The target is DNA-directed RNA polymerase subunit omega from Desulforapulum autotrophicum.

Target sequence: MARVTIEDCLKNVPSRFALVHMAALRVRQLREGADLLIKPSKNEDAVIALREIAANRIVLKNKSDKKG

Starting nanobody, numbered sequentially along the chain: EVQLVESGGGLVQPGGSLRLSCAASGRPLSTYDMAWFRQAPGQEREFVAGISGGSDNTLYADSVRGRFTNSRDNSKNTLYLQMNSLRAEDTAVYYCAAVPPTPDLFTLSVYGYQYWGQGTLVTVSS

The predicted pose of the binder on its target:
Amino acid sequence: MARVTIEDCLKNVPSRFALVHMAALRVRQLREGADLLIKPSKNEDAVIALREIAANRIVLKNKSDKKG
Amino acid sequence: EVQLVESGGGLVQPGGSLRLSCAASGRPLSTYDMAWFRQAPGQEREFVAGISGGSDNTLYADSVRGRFTNSRDNSKNTLYLQMNSLRAEDTAVYYCAAVPPTPDLFTLSVYGYQYWGQGTLVTVSS
Repeated sequence: MARVTIEDCLKNVPSRFALVHMAALRVRQLREGADLLIKPSKNEDAVIALREIAANRIVLKNKSDKKG
Repeated sequence: EVQLVESGGGLVQPGGSLRLSCAASGRPLSTYDMAWFRQAPGQEREFVAGISGGSDNTLYADSVRGRFTNSRDNSKNTLYLQMNSLRAEDTAVYYCAAVPPTPDLFTLSVYGYQYWGQGTLVTVSS
């Protein structure tokens, strides 16, 4: 079974900084009891978050002043 | 409570167009994240297009970008999907989905959506 790599995640996010930011946000959600966005498994929240990002299950929302 | 009802599906030739509607009832969904998913026979339900609550920013699966347009009319509590340049591979049951938003993250996963319509069939065939 293939492991999740940083390169897999970077296919779906614009930068390493965005990856860290997304993972942190998602870990917080998981700690607060959010449902998983992938098949359930016994993994730490950080691993789950990275797997969700690599599987393209979440994206960052654009910030408020992007009108047009 | 919250109910979503899709309509507008049908049979269309390749290159044709259809507009799907998702009428929401029970409460205003203008702040909800909403999305269209589709499921072809024998396949898993896949993300097609999304629209974020509040800001109405849109996003699209690569397979439909440039051909499909997602929009929302909050006065009618209705989400639309305009589908142009339709192809045989677009044949599927299309589902509307909604979830209360979270800060900063939009989900593309079926597991992340709370409310679902019953679906509307789109068939693209010559």

All structures and binding effects here are computed predictions, and none is measured.

The first variant is T31D+S109N. Binder T31 has no steady contact, while S109 in CDR3 hydrogen-bonds to the backbone of target L37 and touches R57. The pair is expected to hurt. No reliable binding pose emerges, so the cause is unclear.

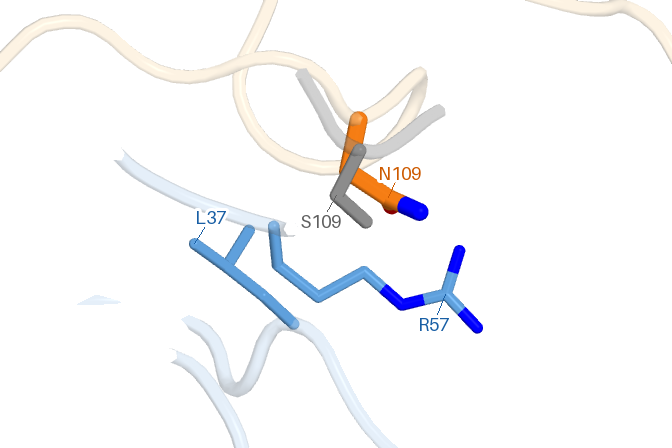
S109N beside target L37 and R57, with the old side chain gray, the new one orange and the target blue. These views use one predicted model apiece and draw its polar contacts as dashes; a bond that most other predictions lack is treated as absent in the text.

S109N+Y111R repeats the serine swap and replaces a tyrosine lying against target L37 and I38. This too is expected to hurt, and the pose is uncertain. Disturbing two neighbors of target L37 at once may be responsible.

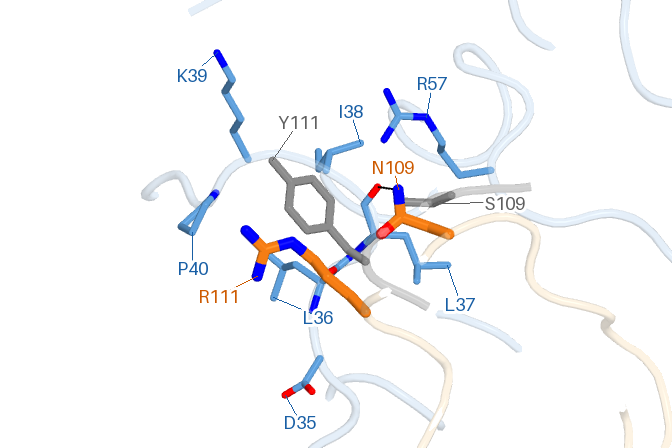
Y111R and S109N near target L37, I38 and R57.

In L59M+T102D+F106I+L108I, binder L59 grazes target V59, T102 hydrogen-bonds to target Q29, and F106 and L108 pair with the target backbone at V59 and R57. The set is expected to hurt. There is no dependable pose to inspect, though two beta-branched isoleucines might fit poorly in the paired stretch.

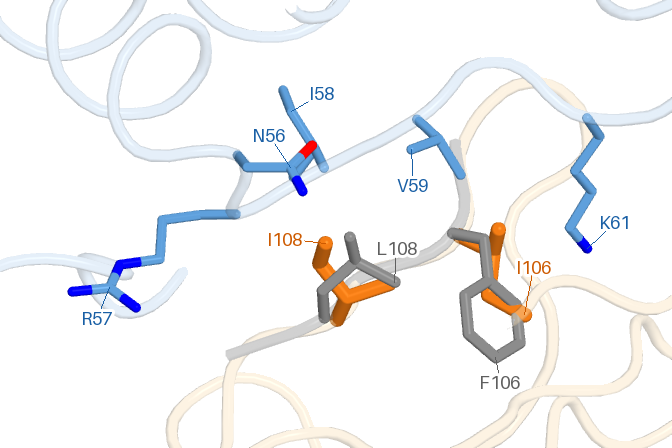
L108I and F106I along target N56 to V59 and K61.

Next is S52Y+L59N+D104G+Y111R. Binder S52 and L59 only brush target K61 and V59, and Y111 rests on target L37 and I38. Binder D104 touches target L25, pairs with the K61 backbone and forms a salt bridge with K63. These swaps are expected to help, and the variant becomes the incumbent.

Y52 now lies against target K61, N59 meets target D65, and R111 adds target K39 to the tyrosine's contacts. G104 keeps just the backbone bond. Elsewhere, binder R65 gains a salt bridge with target D65, while T102 loses its bond to target Q29. An aromatic ring against the lysine's long hydrocarbon stem is a plausible gain, but no swap is isolated.

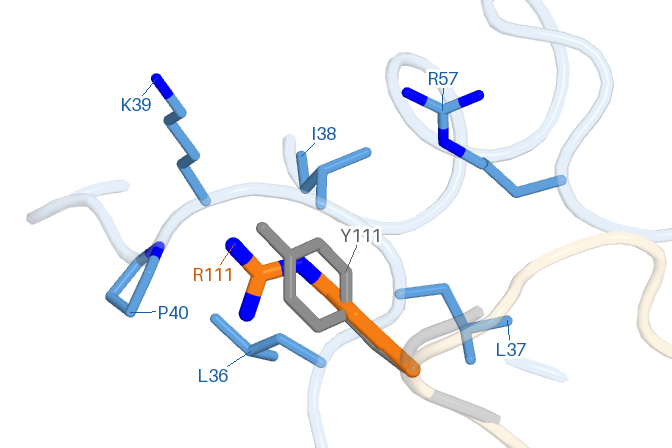
Y111R beside target L37, I38 and K39.

D56Q+T58H changes CDR2, where D56 skims target S64 and the T58 backbone bonds to target S64 and D65. The pair is expected to help and is carried forward. Neither new residue holds a steady contact, and binder R65 loses its salt bridge, but Y52 gains a hydrogen bond to the backbone of target N62. The benefit may come indirectly, from how the loop settles.

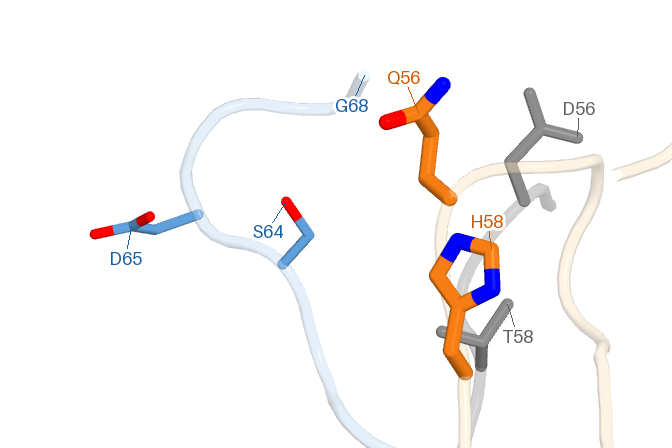
T58H and D56Q near target S64, D65 and G68.

Q56D+T102P reverts the noncontacting Q56 and replaces T102, which leans on target Q29 and bonds through its backbone to K61. The change is expected to hurt. Proline keeps the backbone bond but leaves target Q29, and Y52 loses its bond to target N62. Either loss could matter.

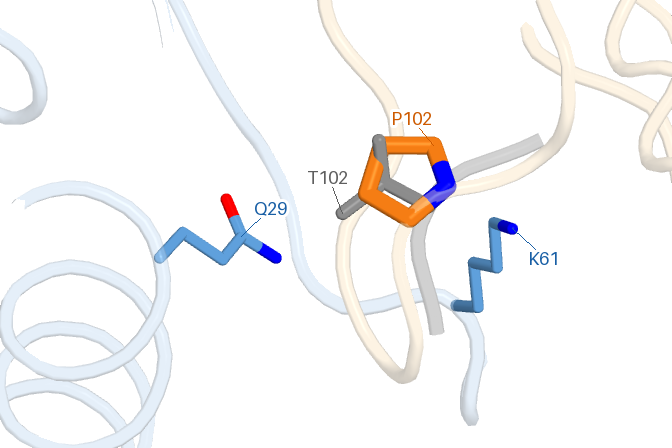
T102P with target Q29 and K61.

T102N+T107I swaps that same threonine along with T107, which hydrogen-bonds to the backbone of target R57. Together they are expected to help, and both join the incumbent. The N102 amide hydrogen-bonds to target Q29, while I107 trades a polar bond for hydrophobic contact with target L37. Each seems chemically matched to its partner, although binder G54 and S55 also gain bonds to target D65.

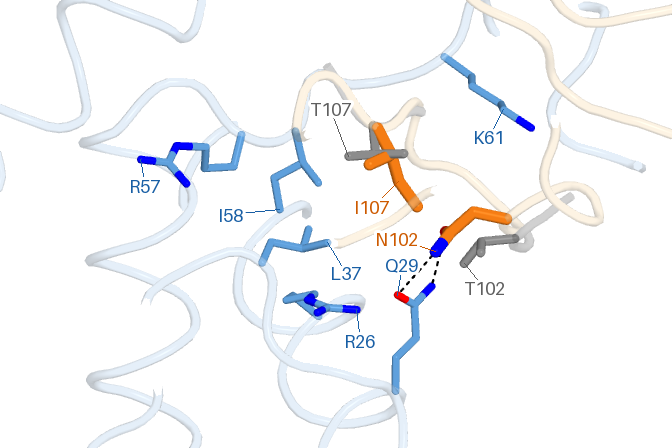
T102N and T107I with target Q29, L37, R57 and K61.

Y52S+L108T replaces the tyrosine touching target K61, N62 and D65, and the leucine covering target N56, R57 and V59. It is expected to hurt badly. The pose shifts, S52 hardly reaches target K61, and CDR2 loses hydrogen bonds to target D65. T108 makes new bonds to the target backbone, which apparently cannot make up for the smaller side chains.

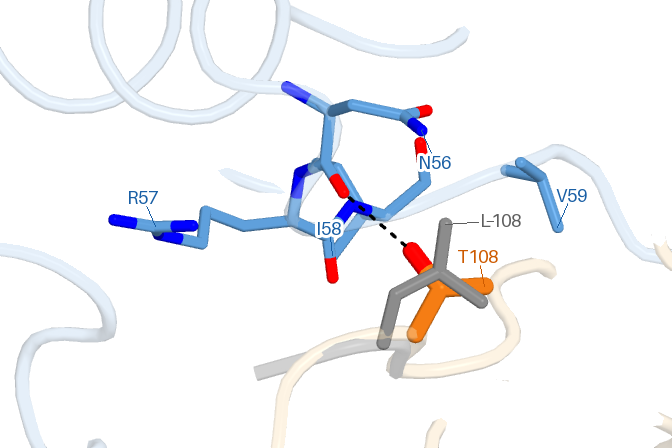
L108T against target N56, R57, I58 and V59.

With G104E+S109Q, longer side chains replace the glycine paired with target K61 and the serine bonded to target L37. This is expected to hurt substantially. No trustworthy pose results, so crowding or lost glycine flexibility is only a guess.

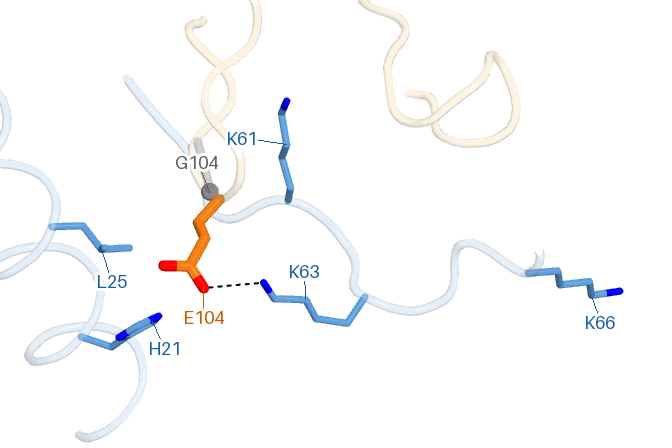
G104E near target L25, K61 and K63.

G53N+R111Q alters a glycine grazing target D65 and an arginine that rests on target L37 and I38, close to the like-charged R57. The swaps are expected to hurt. N53 only brushes the target, and Q111 hydrogen-bonds to target R57 but leaves the hydrophobic pair. That loss, plus lost CDR2 bonds to target D65, may outweigh any relief of repulsion.

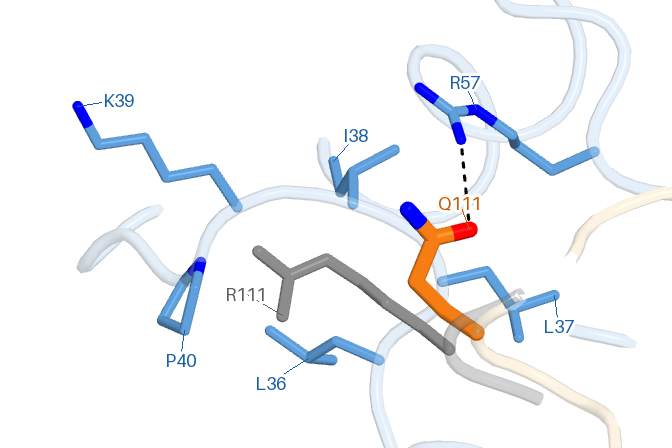
R111Q beside target L37, I38 and R57.

Y52D+N57K puts charges in place of the ring on target K61 and an asparagine contacting target N62 and D65. It is expected to hurt. Both new residues touch target K61, but hydrogen bonds to target N62, D65 and Q29 disappear. Aspartate seems a poor substitute for the ring, even beside a lysine.

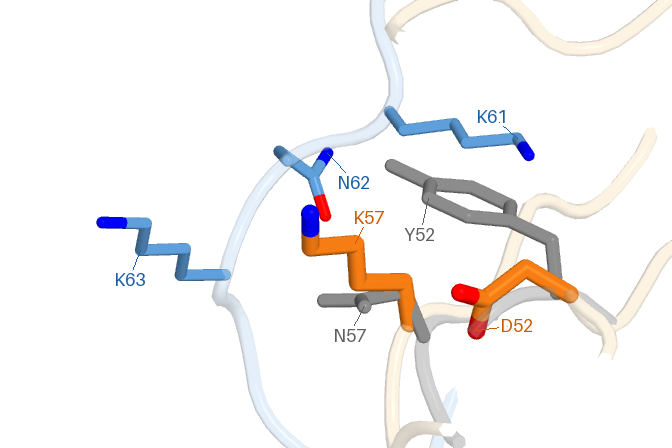
N57K and Y52D near target K61, N62 and K63, with the old binder laid onto the new pose.

In L105F+S109N, the old leucine sits among target M22, L25, R26 and L60, and the serine bonds to target L37. This variant is expected to help and takes over as the incumbent. F105 keeps the leucine's partners and adds target Q29 and I58, plausibly filling the largely hydrophobic space between helix and strand more fully. N109 leaves target L37 and hydrogen-bonds to R57. Since S109N also appears in two losing variants, phenylalanine is the likelier contributor, though it is never tested alone.

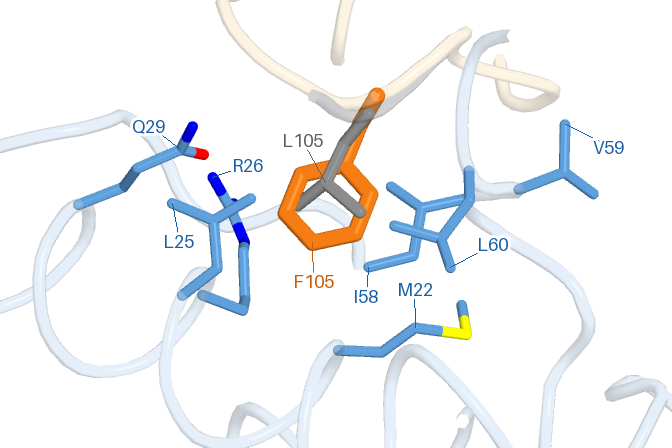
L105F among target M22, L25, R26, Q29, I58 and L60.

Y52L+S55G+N59H+N109Y replaces the residues bonded to target N62 and R57, plus S55 and N59, which skim target D65 and V59. The combination is expected to hurt greatly. L52 still touches target K61, H59 meets target V59, and Y109 lies on target L37 and R57. However, both hydrogen bonds vanish and R111 comes off target L37 and I38, perhaps displaced by the bulky Y109.

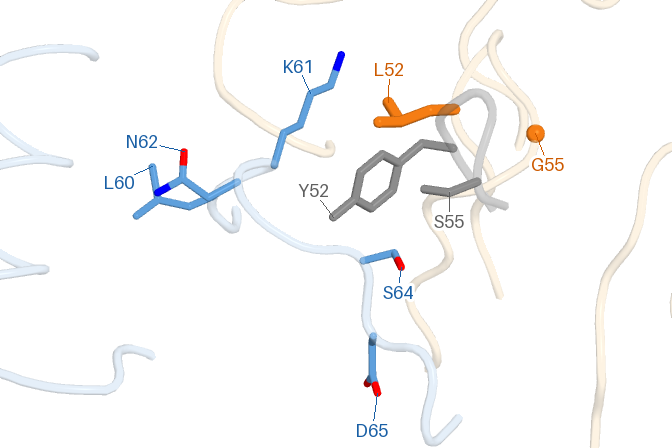
Y52L and S55G near target K61, N62 and D65.

N57D+P101N changes an asparagine bonded to target N62 and a proline just reaching target K61. It is expected to hurt severely. D57 touches target K63 and N101 bonds to target K61, but positions 52 and 57 both lose their bonds to target N62, and F106 loses its packing against target V59. The proline may have been holding CDR3 in shape.

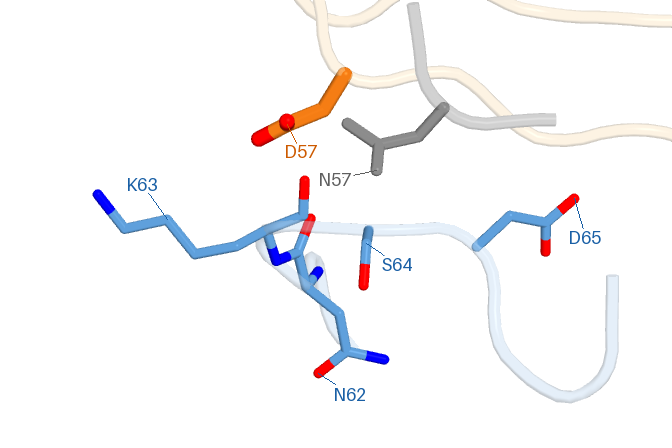
N57D alongside target N62 to D65.

For S55N+L108W, the original contacts are a glancing one with target D65 and the leucine's packing across target N56, R57 and V59. The pair is expected to hurt considerably. N55 has no steady partner, and W108 keeps the backbone pairing but loses target N56. Tryptophan may be too large to sit well there.

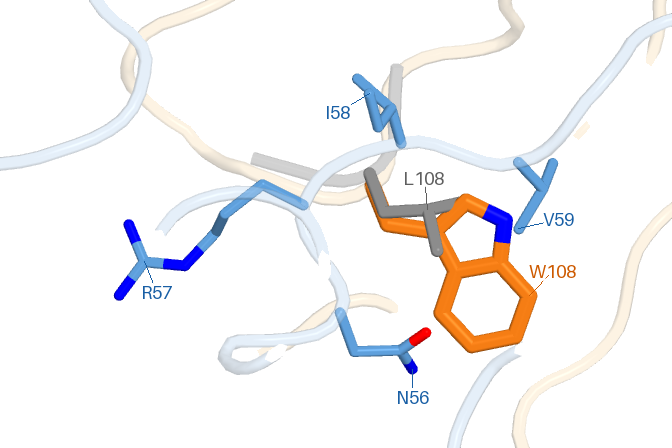
L108W against target N56 to V59.

I107L+L108G changes the isoleucine on target L37 and removes that same leucine's side chain. This is expected to hurt heavily, and the binder cannot be placed with confidence. Glycine probably both sacrifices packing and loosens the paired backbone.

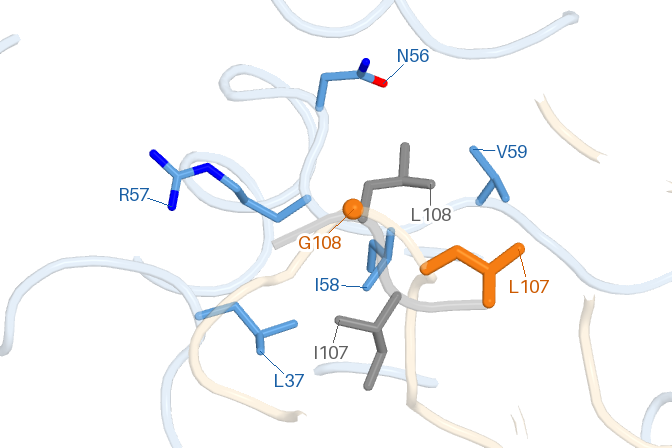
L108G and I107L near target L37 and N56 to V59, with the variant laid onto the earlier design's pose.

N59V+R111H replaces an asparagine brushing target V59 and the arginine spanning target L37, I38 and K39. It is expected to hurt by a wide margin. Neither new residue keeps a steady contact, suggesting that histidine lacks the reach needed here.

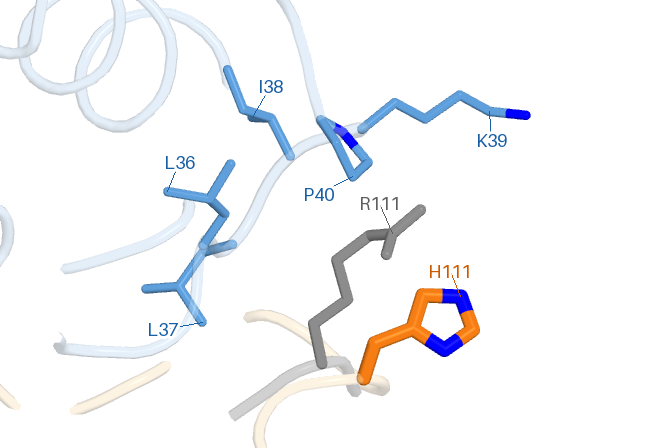
R111H beside target L36 to P40.

The best design overall is the incumbent formed by L105F+S109N. It carries S52Y+D56Q+T58H+L59N+T102N+D104G+L105F+T107I+S109N+Y111R, which together are expected to help greatly relative to the start.

Final sequence: EVQLVESGGGLVQPGGSLRLSCAASGRPLSTYDMAWFRQAPGQEREFVAGIYGGSQNHNYADSVRGRFTNSRDNSKNTLYLQMNSLRAEDTAVYYCAAVPPNPGFFILNVRGYQYWGQGTLVTVSS

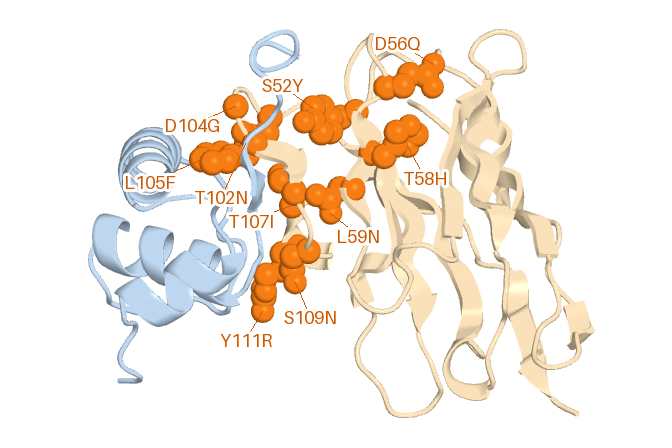
The whole final complex, with the target pale blue, the binder pale orange and side chains that differ from the start as orange spheres.

For this target, the predictions favor a CDR3 whose backbone at 104, 106 and 108 pairs with target K61, V59 and R57. Around that pairing they favor hydrophobic side chains: phenylalanine at 105 between helix and strand, isoleucine at 107 on target L37, and leucine at 108. An amide at 102 suits target Q29, and a long side chain at 111 reaches target L37 to K39. Outside CDR3, binder D33 forms a salt bridge with target K61, Y52 lies against that lysine, and both Y52 and N57 hydrogen-bond to target N62.

The predictions disfavor variants that remove the ring at 52, put threonine, tryptophan or glycine at 108, shorten R111 to glutamine or histidine, or place a charge at binder position 57. Every swap comes with at least one other, so these single-position preferences remain inferences.